Reshaping a minibinder for tRNA-specific adenosine deaminase

On tRNA-specific adenosine deaminase from Actinomycetes, a 67-residue minibinder covers the edge of a strand and its neighboring loops, a surface of exposed backbone, aromatic rings and charged side chains. All structures and outcomes here come from modelled and scored complexes, not from measurement.

Target sequence: MASSTRMPQTLVVTEPTPTLYDAWMGEAIEQAQLALSTRDVPVGAVILDSGGGVLGVGPNRRVADVDPLAHAEIVAIRSAATTLGHYRLDGCTLVVTLEPCLMCAGAIMQSRIAHIVFGAWDAKAGACGSAWDVIHDNSSPHRLTAVGGVREQECAAMLTEFFRARRRSRTAE

Starting binder: MVEGEYEVEDERFRFRLDGDTIHAYVRRGDREQLIFVPPYEFVARRKPRRLTALMRALAAFVEELRR

A model of the two together, with the target as the first chain:
């Protein structure tokens, strides 16, 4: 059987429109705000189908779930896979408030997600152009579209305020 | 409209500056795919280091725009 012809090497994708990026980031920001209720770092993600419908949501849940791997992207990917009833997220868009790290970039690629949209850049841990650029490596089996800097200042401010408030809380103990 | 085309490591890229963002396409034959939309300032402020073919081509594009 010539199974090589059944494996997608290049997905035909429609480009997301720029006017939708800001609205979609609003959904991810809401998830980031939910992370605050569990004292998690306020990073949030959503996964959308090709028509813009929400398939999965994910606040950071590392503290809430006692799970060092429960970054917003991982939570959202699992949520979307459960909604779809299968593990492939072809044609989907992941929107996240912070540039994915190495772990999450790998998870995104393994999930076959077609587009990522992120807010704040992560100079120390970002794997989509900042510290590393693993998603554009020419050895990658899947070329996805990455859009960074969407509502960047707002997304970054959430993180800055979270860590500033944490320092104040520790001092006041 | 400011555009540029680059080839790095046998990959062909086309870039278009649109306001304060760069739209980066990879080209294969007669087809192209949008793969990265970074802010111009993100690319312009980066220091050179070991980067992917895409990032090296982007750096060259921004350097040509700066003159």
């Amino acid at each position: 059987m010539a199974s090589s012809t059944r494996m997608p090497q290049t997905l035909v994708v429609t480009e997301p429109t720029p006017t939708l990026y800001d609205a979609w980031m609003g959904e991810a920001i809401e998830q980031a705000q939910l992370a605050l209720s569990t004292r998690d770092v306020p990073v949030g993600a959503v996964i959308l189908d090709s028509g813009g419908g929400v398939l999965g949501v994910g606040p950071n849940r590392r503290v809430a779930d006692v799970d060092p791997l429960a970054h917003a992207e991982i939570v959202a990917i699992r949520s979307a896979a459960t909604t779809l009833g299968h593990y492939r997220l072809d044609g989907c868009t992941l929107v996240v408030t912070l540039e994915p790290c190495l772990m999450c970039a790998g998870a995104i690629m393994q999930s076959r997600i077609a587009h990522i949209v992120f807010g704040a850049w992560d100079a120390k841990a970002g794997a989509c152009g900042s510290a590393w650029d693993v998603i554009h490596d020419n050895s990658s089996p899947h070329r996805l579209t990455a859009v960074g800097g969407v509502r960047e200042q707002e997304c970054a401010a959430m993180l800055t305020e979270f860590f500033r408030a944490r320092r104040r809380s520790r001092t006041a103990e | 409209m400011v555009e540029g085309e680059y080839e790095v490591e046998d990959e062909r890229f086309r870039f278009r500056l649109d306001g304060d963002t760069i739209h980066a396409y990879v080209r294969r034959g007669d087809r192209e795919q949008l793969i990265f939309v970074p802010p111009y300032e993100f690319v312009a402020r980066r220091k050179p280091r070991r980067l992917t073919a895409l990032m090296r081509a982007l750096a060259a594009f921004v350097e040509e725009l700066r003159r």

At the start, binder I35 and V37, in strand 4, pair with the backbone of target A146 and G148, while binder F36, P39 and F42 gather around target W121. Each mutant is made from the best binder so far, called the template.

What happens with E to H at position 9 and F to Q at position 13?

Prediction: The mutant is inferior by the score. Loop residue E9 hydrogen-bonds to target N138, whereas F13, in strand 2, has no steady partner on the target. The mutant cannot be placed reliably, so the cause is unresolved.

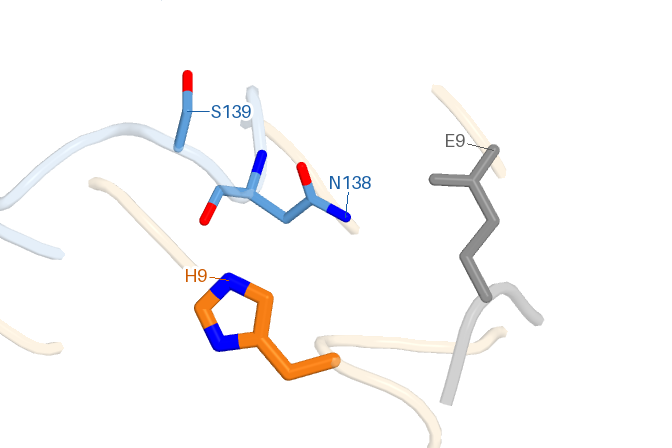
E to H at position 9, overlaid on the earlier pose near target N138 and S139, with the old side chain gray, the new orange and target residues blue. In every panel, a dashed line is a polar contact in that particular model; the text goes by what most predictions agree on, which may be fewer bonds.

How do F to Y at position 36 and P to I at position 38 fare?

Prediction: Predicted affinity increases, and this becomes the template. In strand 4, Y36 keeps phenylalanine's packing on target H136 and A146 and adds a hydrogen bond to the target C128 backbone. It gives up target W121, but I38 packs there, where proline only grazes. The added hydroxyl and the larger aliphatic group may both help.

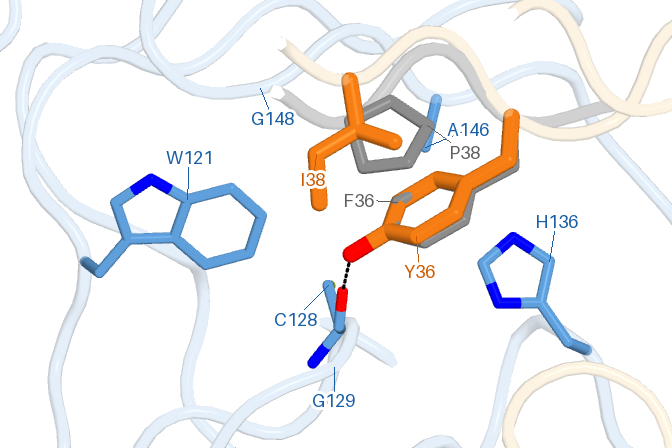
F to Y at position 36 and P to I at position 38, with target W121, C128 and H136.

What follows from Y to F at position 36 and P to A at position 48?

Prediction: The calculation strongly disfavors the pair and finds no dependable pose. Phenylalanine lacks a hydroxyl for target C128, and alanine may loosen the loop that brushes target G129 and S130. The starting binder docks with F36, so the hydroxyl may not be the whole explanation.

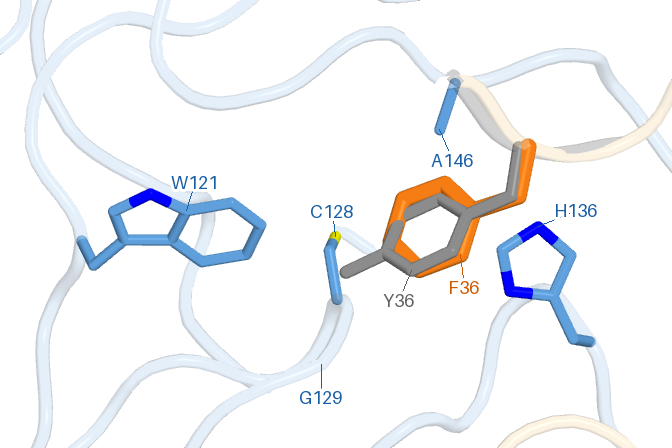
Y to F at position 36, with target C128 and H136.

What about F to M at position 42 and M to D at position 55?

Prediction: This mutant is superior by the score and is carried forward. In helix 1, flexible M42 stays against target W121 but leaves target E152. In helix 2, D55 puts a like charge beside target D133, where methionine packs, and binder T52 loses its contacts with that aspartate. These contacts do not explain the gain.

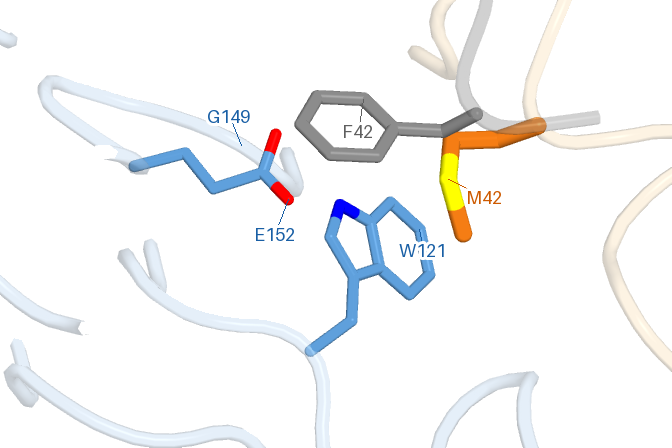
F to M at position 42, with target W121 and E152.

How does the template respond to Y to H at position 36 and P to Y at position 48?

Prediction: Predicted affinity decreases sharply, and the placement is uncertain. Histidine may be too short to reach target C128, or tyrosine may crowd the loop beside target S130 and A131.

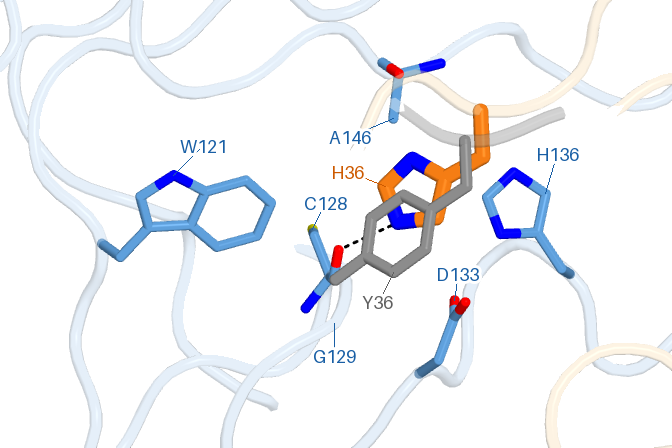
Y to H at position 36, with target C128 and H136.

What comes of R to E at position 49 and D to R at position 55?

Prediction: The mutant is far inferior by the score. Loop residue R49 hydrogen-bonds to the backbones of target K124 and A131 and lies against target W132; E49 holds no steady contact. The binder shifts, and R55 bonds to the target G129 backbone. Losing the loop anchor probably outweighs any relief of repulsion.

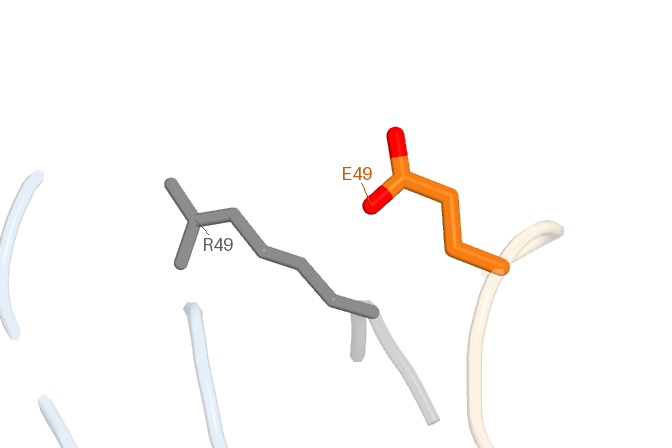
R to E at position 49, with the old binder overlaid on the new pose and no target residue close enough to draw.

What is the effect of Q to E at position 33 and I to F at position 35?

Prediction: Predicted affinity decreases. E33 loses glutamine's hydrogen bond to the target R143 backbone, plausibly because a carboxylate cannot donate one. F35 keeps its backbone bonds but no longer packs on target R143, and binder L34 comes away from target T145, suggesting frayed strand pairing.

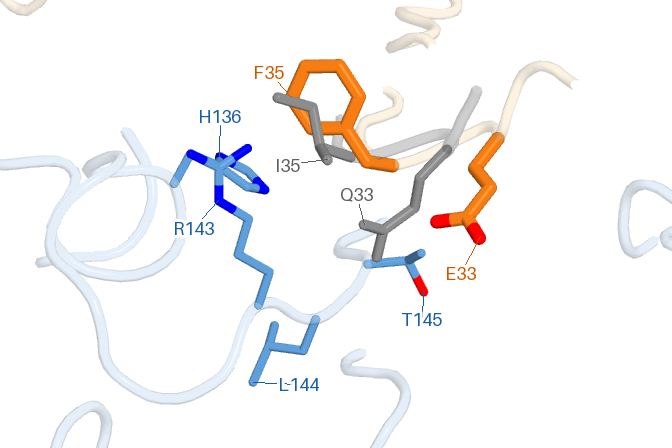
Q to E at position 33 and I to F at position 35, with target H136, R143 and T145.

How do Y to W at position 36, V to I at position 37, M to R at position 42 and P to M at position 48 combine?

Prediction: They are heavily disfavored by the calculation. W36 packs more widely, reaching target F118 and W121, and I37 preserves valine's contacts. R42 forms a salt bridge with target E152, and M48 meets target G129, W132 and D133. The lost hydrogen bond to target C128 may outweigh these additions, though no replacement is isolated.

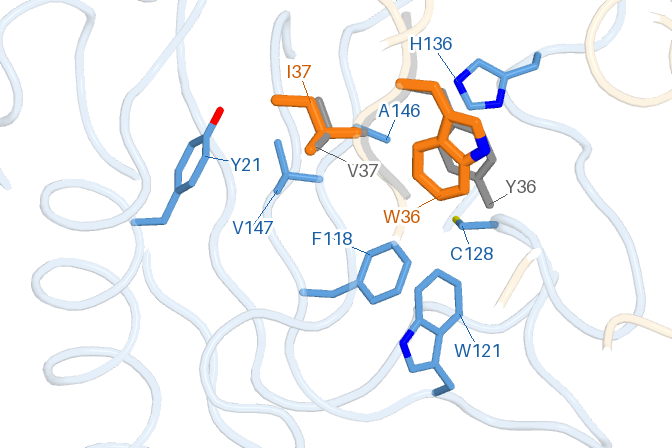
Y to W at position 36 and V to I at position 37, with target F118, W121, C128 and V147.

What do I to Y at position 38 and R to M at position 49 do?

Prediction: Predicted affinity decreases greatly. In a shifted pose, bulky Y38 takes over the bond to target C128 from Y36, apparently competing for the same site. M49 retains the contacts with target A131 and W132 but lacks arginine's donors for the target K124 backbone.

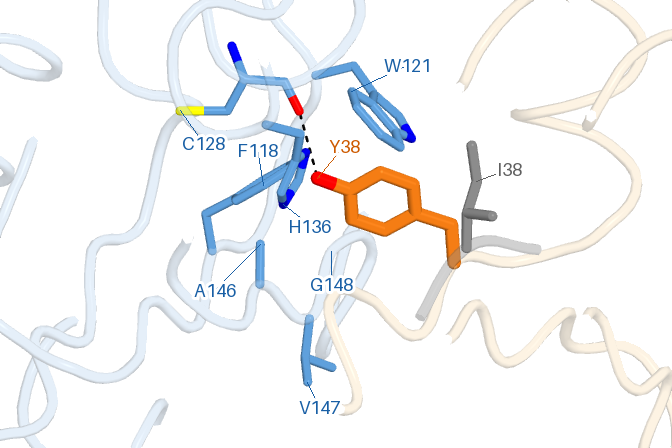
I to Y at position 38, with target F118, W121 and C128.

What happens with I to M at position 38 and P to M at position 48?

Prediction: By the score, this mutant is much inferior, and no clear pose emerges. Flexible methionine may fit target W121 less snugly than branched I38, but the loop replacement could also contribute.

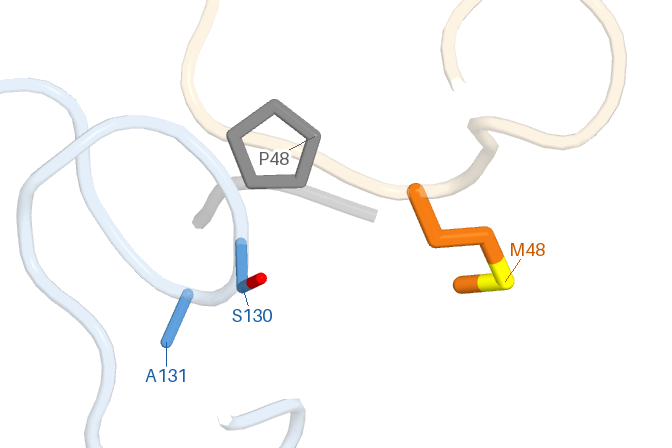
P to M at position 48, overlaid on the earlier pose near target S130 and A131.

How do Y to H at position 25 and K to N at position 47 fare?

Prediction: The calculation disfavors them. H25, in strand 3, grazes target E15, where tyrosine has no steady contact, and loop residue 47 skims target S130 either way. Such faint contacts leave the result unexplained.

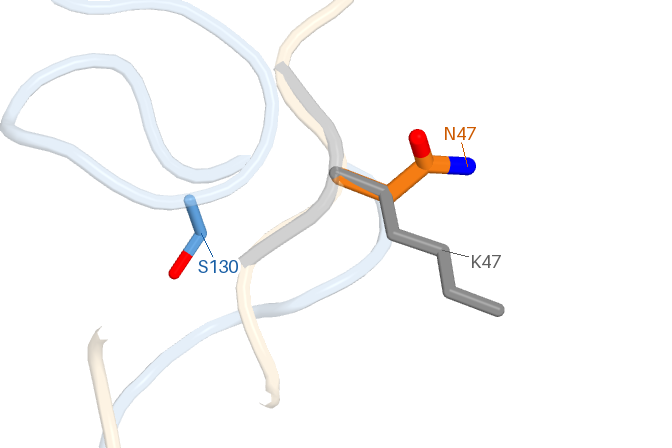
K to N at position 47, with target S130.

What about Y to L at position 36 and M to R at position 42?

Prediction: There is a large decrease in predicted affinity. L36 still rests on target H136 and A146, but its side chain cannot hydrogen-bond to target C128. R42 again bridges to target E152, while binder R46 and R49 lose their bonds to target G129 and K124, respectively. Salt bridges seem a poor substitute for these bonds to backbone.

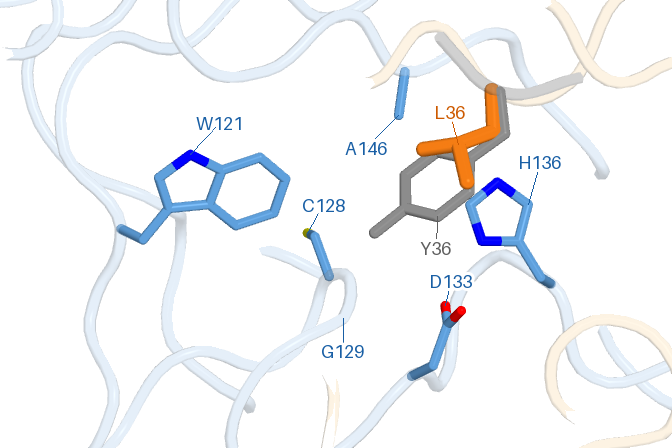
Y to L at position 36, with target C128, H136 and A146.

What follows from L to K at position 34 and Y to T at position 36?

Prediction: The pair is strongly disfavored by the calculation, with no trustworthy placement. Lysine puts a charge where leucine packs on target T145, and threonine's hydroxyl is probably too close to the strand to reach target C128.

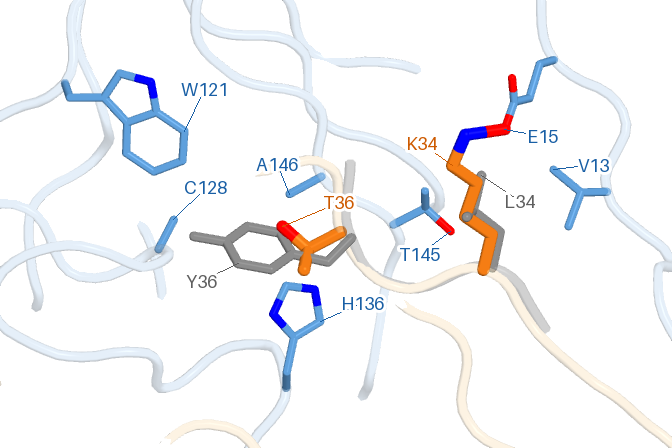
L to K at position 34 and Y to T at position 36, with target C128 and T145.

How do H to Y at position 23, I to V at position 35, V to A at position 43 and P to I at position 48 combine?

Prediction: The calculation favors this mutant, making it the template. I48 settles against target G129 and W132, whereas proline only skims that target loop. V35 keeps isoleucine's contacts, Y23 in strand 3 grazes target E15, and position 43 in helix 1 still has no steady contact. The pose shifts, and binder R45 gains a salt bridge with target E152. Better loop packing is plausible, but the credit belongs to the set.

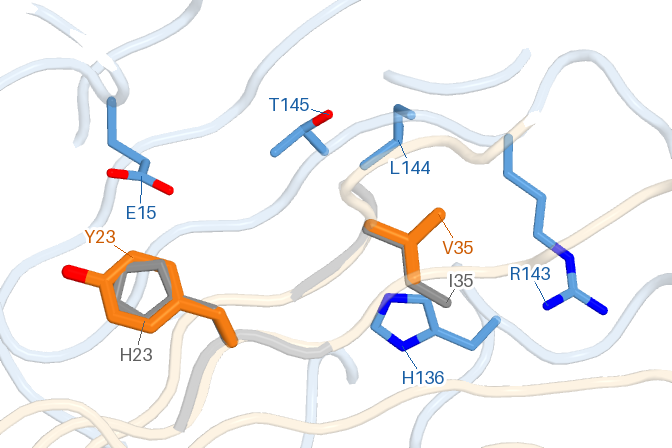
H to Y at position 23 and I to V at position 35, with target E15, H136 and R143.

What comes of R to L at position 45 and T to Y at position 52?

Prediction: Predicted affinity decreases steeply, and the pose is unresolved. Leucine cannot form the salt bridge with target E152, and tyrosine may overfill the space loop residue T52 occupies against target D133, H136 and D137.

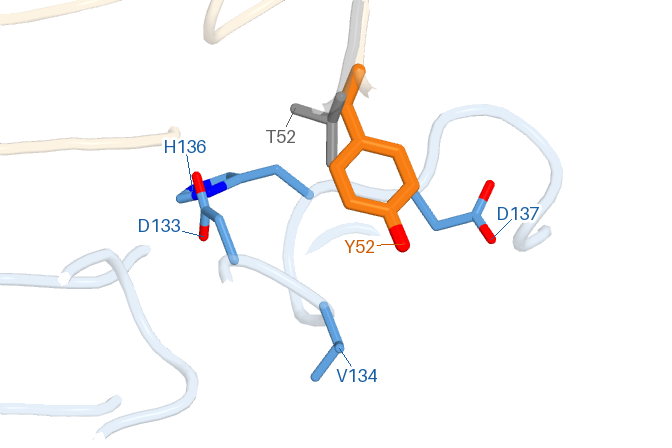
T to Y at position 52, with target D133, H136 and D137.

What is the effect of Y to P at position 25, M to V at position 42, T to I at position 52 and L to V at position 54?

Prediction: The result is far inferior by the score and lacks a reliable pose. Proline removes the hydrogen bond Y25 now makes to target E15 and may distort strand 3. V42 and V54 may fall short of target W121 and H136, while I52 removes a hydroxyl beside the target's aspartates.

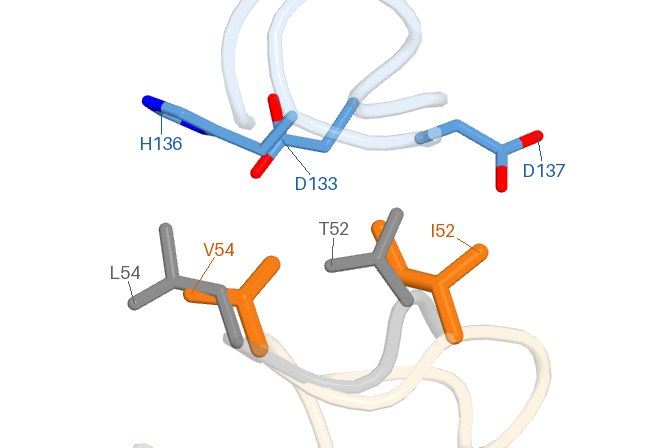
T to I at position 52 and L to V at position 54, overlaid on the earlier pose near target D133, H136 and D137.

What do V to I at position 35, Y to W at position 36, I to L at position 38 and I to A at position 48 do?

Prediction: The calculation heavily disfavors them and cannot place the binder with confidence. Earlier templates accommodate I35, so likelier causes are the missing tyrosine hydroxyl, an altered fit against target W121 and alanine's short reach toward target W132.

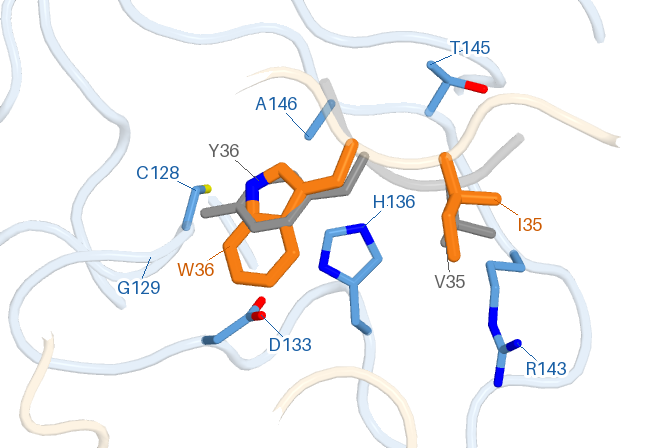
V to I at position 35 and Y to W at position 36, with target C128, H136 and R143.

The best design is the template carrying Y23, V35, Y36, I38, M42, A43, I48 and D55. It is far superior to the start by the score, with a confidently predicted interface.

Final binder: MVEGEYEVEDERFRFRLDGDTIYAYVRRGDREQLVYVIPYEMAARRKIRRLTALDRALAAFVEELRR

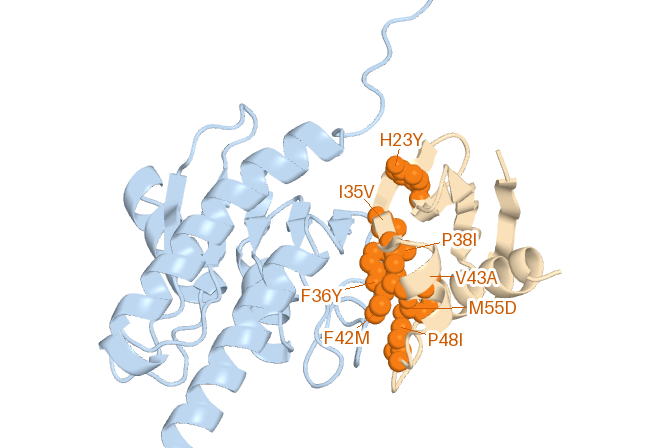
The final complex, with the target pale blue, the binder pale orange and side chains that differ from the start as orange spheres.

For this target, the predictions favor a binder strand, positions 34 to 37, paired with target T145 to G148. Along it they prefer glutamine at 33, modest aliphatic residues at 34, 35 and 37, and tyrosine at 36 to reach the target C128 backbone. Binder I38 and M42 cover target W121, while I48 and R49 hold the loop around target W132. Small, polar T52 and aliphatic L54 meet target H136, and R45 complements target E152.

The predictions argue against replacing binder Y36 or R49, placing aromatic bulk at 35, 38 or 52, or trading hydrogen bonds to target backbone for extra packing or salt bridges. Because every mutant combines replacements, these preferences for single positions remain inferences.